The target is the DNA internalization-related competence protein ComEC/Rec2 from Gammaproteobacteria, possibly a single domain of it.

Target sequence: MLSSAPLQLAAYNATQCYAGYSWEWDQVRFQFLSPPKPMFQNENNNSCVLRISTSESSILLTGDIERAAENYLVQNASENLLSDILIAPHHGSKTSSSMSFLAQVNPQLILIPADAPNRFGFPHAEVIDRYKVISAHYLITGETGAISIKLANTKIQLESYRN

Starting nanobody, numbered sequentially along the chain: QVQLVESGGGVVQPGRSLRLSCAASGFTGSIRYMGWYRQAPGKQRELVARISSLFGLTNYADSVKGRFTISRDNSKNTMYLQMNSLKPEDTAVYYCAAVISDGSFRASDHWGQGTQVTVSS

Predicted complex (target, then binder):
Amino acid sequence: MLSSAPLQLAAYNATQCYAGYSWEWDQVRFQFLSPPKPMFQNENNNSCVLRISTSESSILLTGDIERAAENYLVQNASENLLSDILIAPHHGSKTSSSMSFLAQVNPQLILIPADAPNRFGFPHAEVIDRYKVISAHYLITGETGAISIKLANTKIQLESYRN
Amino acid sequence: QVQLVESGGGVVQPGRSLRLSCAASGFTGSIRYMGWYRQAPGKQRELVARISSLFGLTNYADSVKGRFTISRDNSKNTMYLQMNSLKPEDTAVYYCAAVISDGSFRASDHWGQGTQVTVSS
Repeated sequence: MLSSAPLQLAAYNATQCYAGYSWEWDQVRFQFLSPPKPMFQNENNNSCVLRISTSESSILLTGDIERAAENYLVQNASENLLSDILIAPHHGSKTSSSMSFLAQVNPQLILIPADAPNRFGFPHAEVIDRYKVISAHYLITGETGAISIKLANTKIQLESYRN
Repeated sequence: QVQLVESGGGVVQPGRSLRLSCAASGFTGSIRYMGWYRQAPGKQRELVARISSLFGLTNYADSVKGRFTISRDNSKNTMYLQMNSLKPEDTAVYYCAAVISDGSFRASDHWGQGTQVTVSS
């Protein structure tokens, strides 16, 4: 009998996060959308892509995927990409967040997991420009502090842990 | 079936105000976005203002910033556009639009019939 918490269940399935695996728990649906079998050659593109949804909201977790995984998702998972919140792939690196991918996800809010300051200059300015093209709002966790996302009563709640 | 019903259009003099309303009904999913688009004769339809279901985030066309305010009354599923300091170039048919989830992984665009706004002396 599986009855683990969503986060713990996702961690349990991290090594088996192939596209097509899905489950539901307490009216929340979890779907792995990537990587495919056979996997990509580039390790970053083999990040687990997980869509978490309720009847009213959705979040897309992307890890460090780059253009190859994004292209795969656009071509093979387009019906399942629409999400309210996008966790920016690869911390807002310019190797990720292609226009075709952003358009298919069509997020209302993008969360960028990047420290402020960081050595890599993430998020890259050209990625921010792409967010503006699709009229998405964004938050950088290094500027707002750690952000916790809670699904309560089918709604998404954001909490900042900056003191 | 989803219905978006606009009201509040009309003819006004430059510098005056109008308030557009759009009431949404007939849906089982959730509204992800609501917004106002406008189309002047011979021109492409353009976004005027949009409000998201997440935290009331708003976007405005540059041409209306500071003059127009979008708001939403969730208890009535009604969106408003307060249009102040109207100019002749604001003359257009204004369309209410919404992106509504159907309770699945999909969402679709829905449009109202449009309401005419005419700003003329």

All structures and binding effects described here are computed predictions, not laboratory measurements.

What happens when the nanobody takes Arg32Ala in CDR1 together with Ser53Gln in CDR2?

Result: The mutant ranks worse than the starting design, which remains the current lead. Arg32 forms a salt bridge with target Asp84 and rests against target Leu82, while Ser53 only grazes target Gln108. The mutant cannot be placed reliably, and the two mutations' effects cannot be separated.

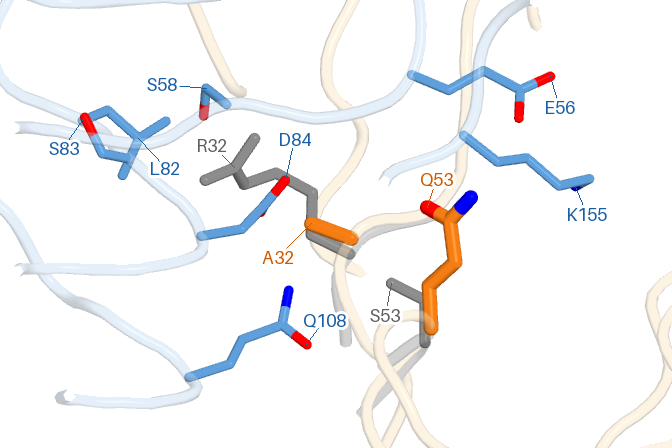
Arg32Ala and Ser53Gln, with old side chains in gray, new ones in orange, and target residues including Leu82, Asp84 and Gln108 in blue. Throughout, dashed lines are the polar contacts of just the one model drawn; some don't hold up in repeat predictions, and the text doesn't count them.

How does Arg32Leu fare alone?

Result: Predicted affinity falls, and no dependable binding pose emerges. Leucine offers hydrophobic bulk but cannot pair with target Asp84, which suggests that arginine supplies more than packing.

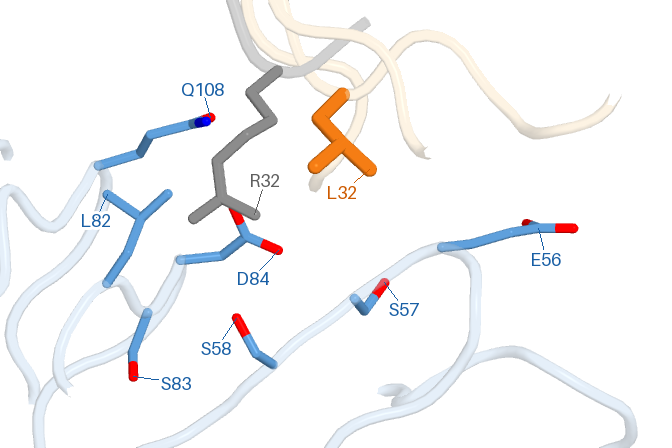
Arg32Leu near target Leu82, Ser83 and Asp84.

What does Phe105Asn do in CDR3?

Result: The predicted effect is positive, and this mutant becomes the current lead. Phenylalanine lies against target Arg29 and Gln31, whereas asparagine hydrogen-bonds to target Arg51, Asn80 and the backbone of Glu79. A small amide seems to suit these polar partners. Elsewhere, binder Arg50 gains a bond to the target's Ser135 backbone and binder Phe55 reaches target Leu109, though binder Ser52 packs less against target Gln108.

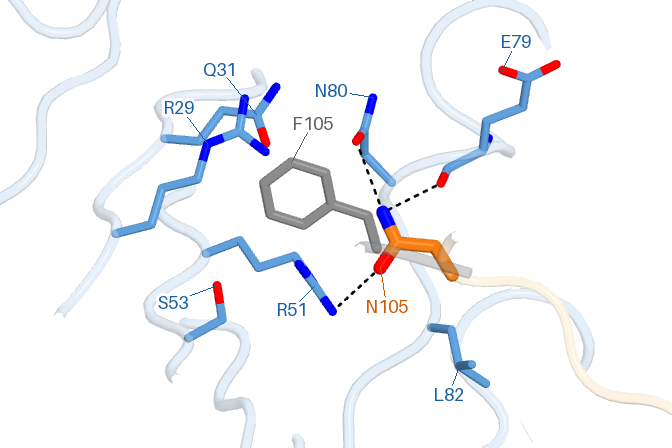
Phe105Asn with target Arg29, Gln31, Arg51, Glu79 and Asn80.

With Asn105 in place, what follows from Asn59His in CDR2?

Result: This mutant is inferior by the score. In the current lead, Asn59 only brushes target Ser135 and His137, and the histidine version has no trustworthy pose, so the contacts leave the drop unexplained.

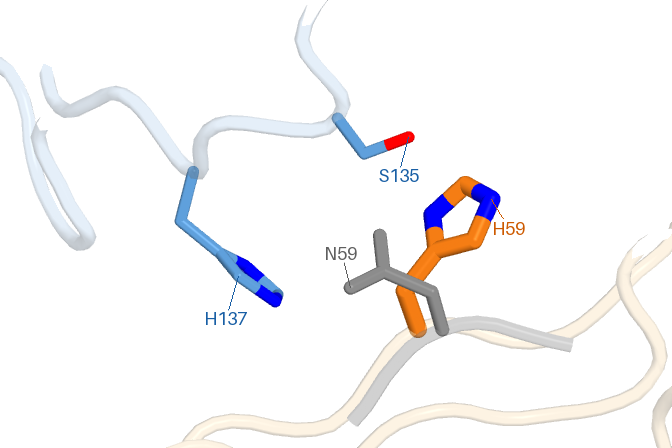
Asn59His beside target Ser135 and His137.

How about pairing Tyr33Gly in CDR1 with Ser52Pro in CDR2?

Result: The pair ranks far worse, and its placement is uncertain. In the current lead, Tyr33 bonds to the backbone of target Pro107 and leans on target Gln108, to which Ser52 hydrogen-bonds. Glycine loosens a backbone and proline constrains it, so either could disturb the binding loops.

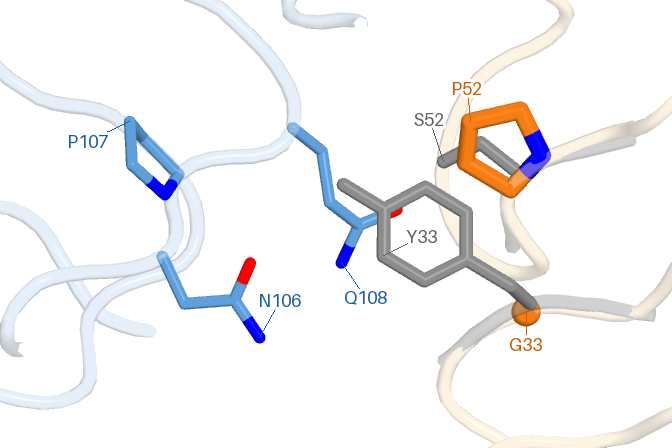
Tyr33Gly and Ser52Pro, overlaid on the earlier design's pose, with target Asn106, Pro107 and Gln108.

What is the effect of Ser101Val in CDR3?

Result: Predicted affinity rises, and Val101 joins the current lead. Serine hardly reaches target Leu82, but valine packs against it, plausibly giving that loop leucine a better hydrophobic partner. Binder Asn105 trades its bond to target Asn80 for one to the Leu82 backbone, and binder Tyr33 loses its bond to target Pro107.

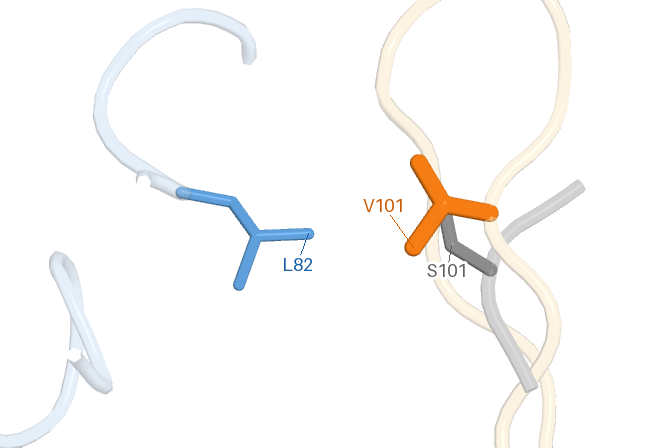
Ser101Val next to target Leu82.

Where do Ser30His in CDR1 and Ser52Ala in CDR2 take the design?

Result: The mutant is superior by the score, and both mutations are carried forward. Ser30 has no lasting contact, whereas histidine bonds to the backbone of target Ser55 and lies against Glu56 in the same loop. Ala52 replaces a hydrogen bond to target Gln108 with packing. The backbone of binder Arg32 also gains a bond to Gln108, and binder Phe55 meets target Ile156. Either mutation, or both, may account for the gain.

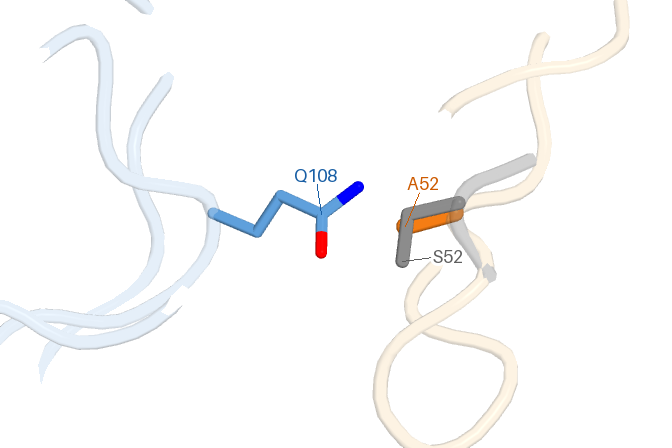
Ser52Ala beside target Gln108.

How does the new current lead respond to Arg32Lys?

Result: The predicted effect is negative. Lysine preserves the contacts with target Asn106 and Gln108 but loses the Asp84 salt bridge, the Ser83 backbone bond and the Leu82 packing. Positive charge alone appears insufficient, probably because arginine's broad guanidinium group can engage several partners at once.

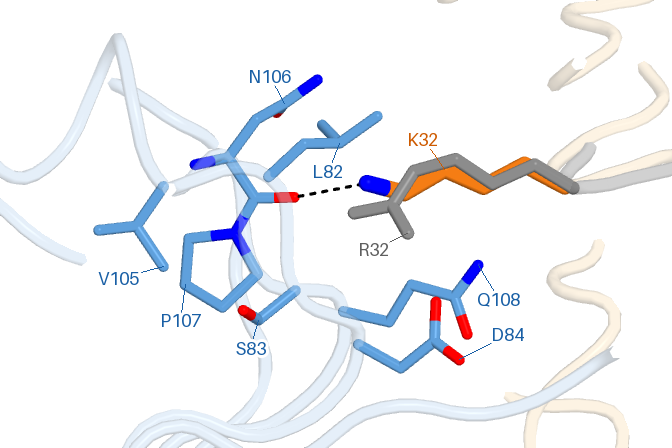
Arg32Lys among target Leu82, Ser83, Asp84, Asn106 and Gln108.

What comes of combining His30Tyr in CDR1 with Leu57Asn in CDR2?

Result: Predicted affinity falls sharply. Tyr30 packs against target Ser55 and Glu56 and bonds to Asp84, but lacks histidine's bond to the Ser55 backbone. Asn57 still touches target His137, with a more polar side chain than leucine. Binder Arg50, Ser53 and Leu54 each lose a contact, hinting at a wider disturbance of CDR2 that cannot be assigned to one mutation.

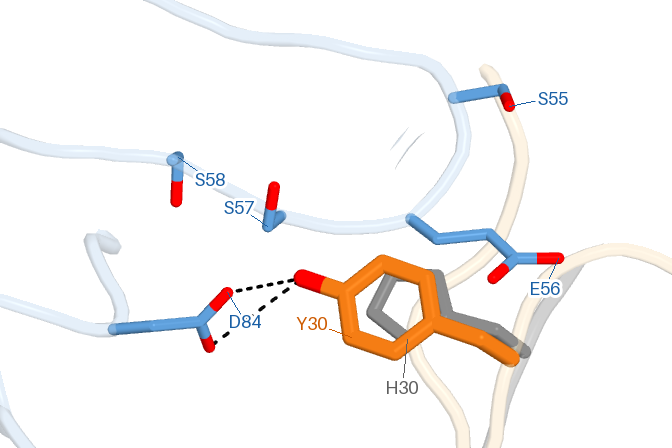
His30Tyr with target Ser55, Glu56 and Asp84.

What if Tyr33Phe removes a hydroxyl from CDR1?

Result: The mutant ranks worse. Both rings rest on target Gln108, and a backbone bond to that residue is lost by binder Arg32 and gained by binder Ser53. The hydroxyl has no hydrogen bond to the target in the current lead, so the contacts offer no clear cause.

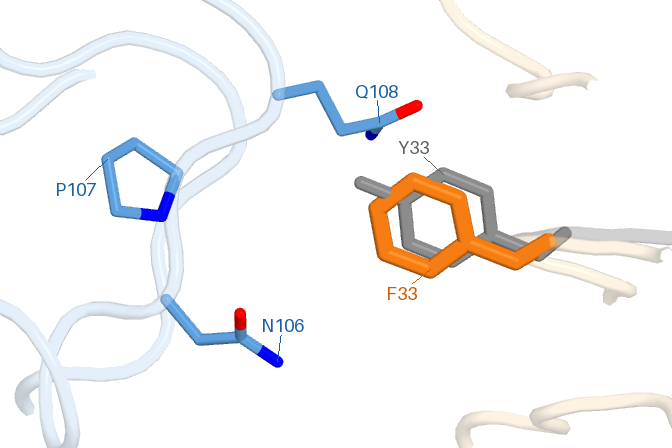
Tyr33Phe near target Asn106, Pro107 and Gln108.

How does Asn59Trp in CDR2 compare?

Result: By the score, it is far inferior. Asparagine skims target Ser135 and His137, and tryptophan skims only Ser135, too small a difference to explain the loss. Since histidine also ranks lower, this position may tolerate larger rings poorly.

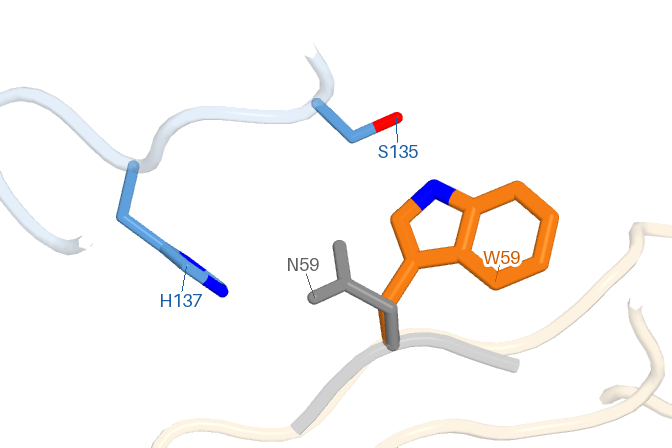
Asn59Trp alongside target Ser135 and His137.

What does Tyr33Ala do to the prediction?

Result: Predicted affinity is essentially unchanged, and the current lead keeps Tyr33. Alanine scarcely reaches target Gln108, and binder Ser53 and Leu54 lose contacts, while binder Asn59 gains a hydrogen bond to target His137. The ring thus seems dispensable, although it is unclear why alanine is tolerated when phenylalanine is not.

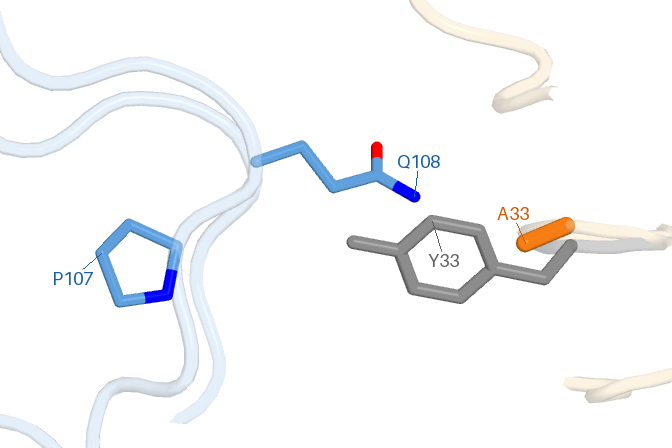
Tyr33Ala with target Pro107 and Gln108.

Where does Arg32Gln place in the ranking?

Result: It ranks far worse. Arginine's network shrinks to faint contacts with target Leu82, Asp84, Asn106 and Gln108, and binder Ser53 loses its bond to Gln108. Glutamine can donate hydrogen bonds, but it probably lacks the reach and charge for this site.

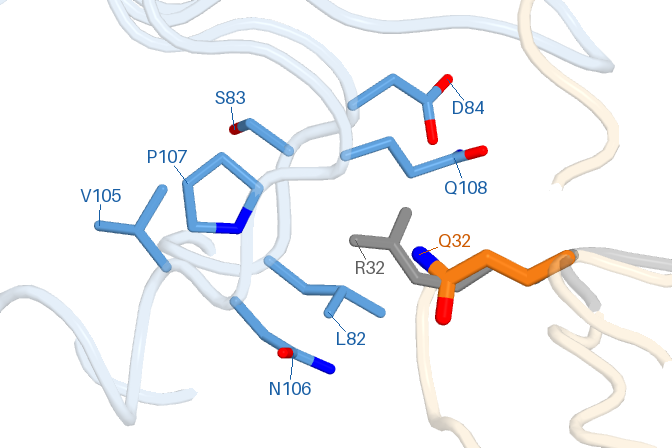
Arg32Gln among target Leu82, Asp84, Asn106 and Gln108.

What happens when CDR2 receives both Arg50Ser and Ala52Lys?

Result: The predicted effect is strongly negative. Ser50 makes no steady contact, while Lys52 takes over the bond to the target's Ser135 backbone and packs against target Gln108 and His137. However, binder Arg32 and Tyr33 each lose a contact with Gln108, and binder Thr58 loses its backbone bond to His137. The long lysine may displace its neighbours, but removing Arg50 could matter as well.

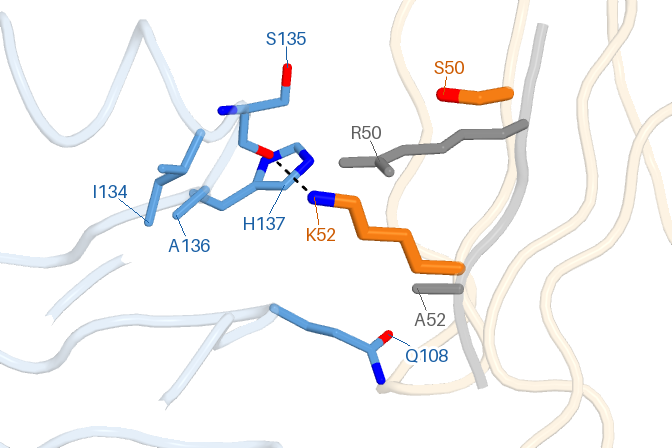
Arg50Ser and Ala52Lys with target Gln108, Ser135 and His137.

How does the nanobody fare with Arg32Gly?

Result: Predicted affinity falls steeply, and the pose is unresolved. Glycine has no side chain to replace arginine's links to target Leu82, Ser83, Asp84 and Asn106, and it may also make CDR1 more flexible.

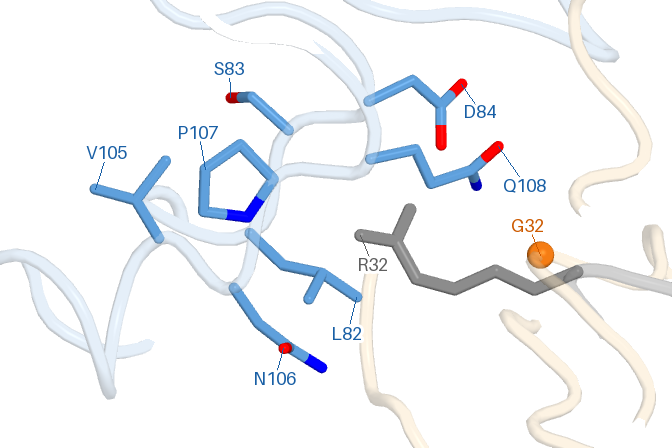
Arg32Gly near target Leu82, Ser83, Asp84 and Asn106.

What is the outcome of Arg32Asp together with Ser53Asp?

Result: This mutant is far inferior by the score and has no reliable pose. Asp32 would put a negative charge near target Asp84, where arginine forms a salt bridge, and Asp53 replaces a serine that bonds to target Gln108. Charge repulsion is plausible, though neither mutation is tested alone.

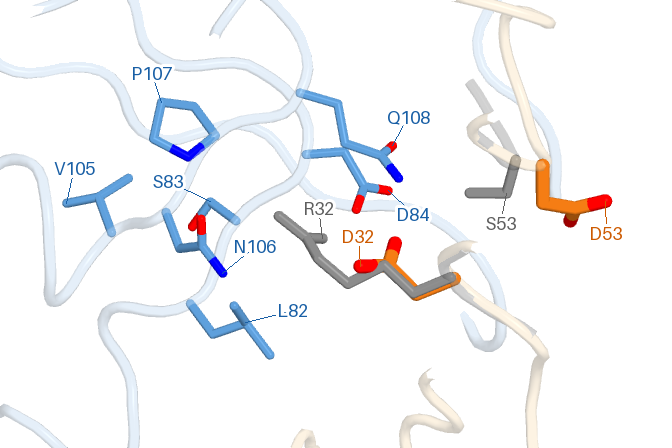
Arg32Asp and Ser53Asp, overlaid on the earlier design's pose, with target Asp84, Asn106 and Gln108.

The best design of the series carries Ser30His, Ser52Ala, Ser101Val and Phe105Asn. It ranks far better than the start, and its interface is predicted with moderate confidence.

Its sequence: QVQLVESGGGVVQPGRSLRLSCAASGFTGHIRYMGWYRQAPGKQRELVARIASLFGLTNYADSVKGRFTISRDNSKNTMYLQMNSLKPEDTAVYYCAAVIVDGSNRASDHWGQGTQVTVSS

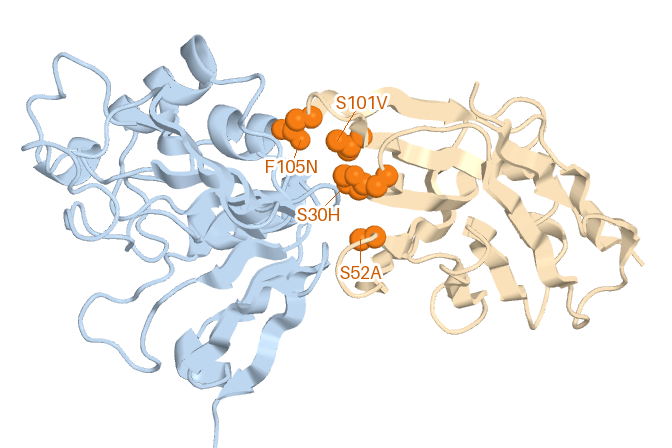
The whole final complex, with the target in pale blue, the binder in pale orange and side chains that differ from the start as orange spheres.

Against this target, the predictions most clearly favor arginine at binder position 32, where it pairs with target Asp84 and bonds to the nearby backbone. Every replacement tried ranks lower, even lysine. In CDR3 they favor a small hydrophobic side chain at 101 against target Leu82, and a compact amide at 105 for target Arg51 and the backbone of Glu79 and Leu82. His30 and Ala52 are favored as a pair.

In the modelled CDR2, hydrophobic Leu54 and Phe55 cover target Ile85, Leu109, Ile156 and Leu158, though neither is varied here. Binder Arg50 bonds to target Ser135, binder Ser53 to target Gln108, and binder Leu57 and Thr58 meet target His137. Binder position 33 accepts tyrosine or alanine. The predictions argue against phenylalanine there and against large rings at 59, and, on the evidence of paired mutations only, they suggest caution with proline or lysine at 52.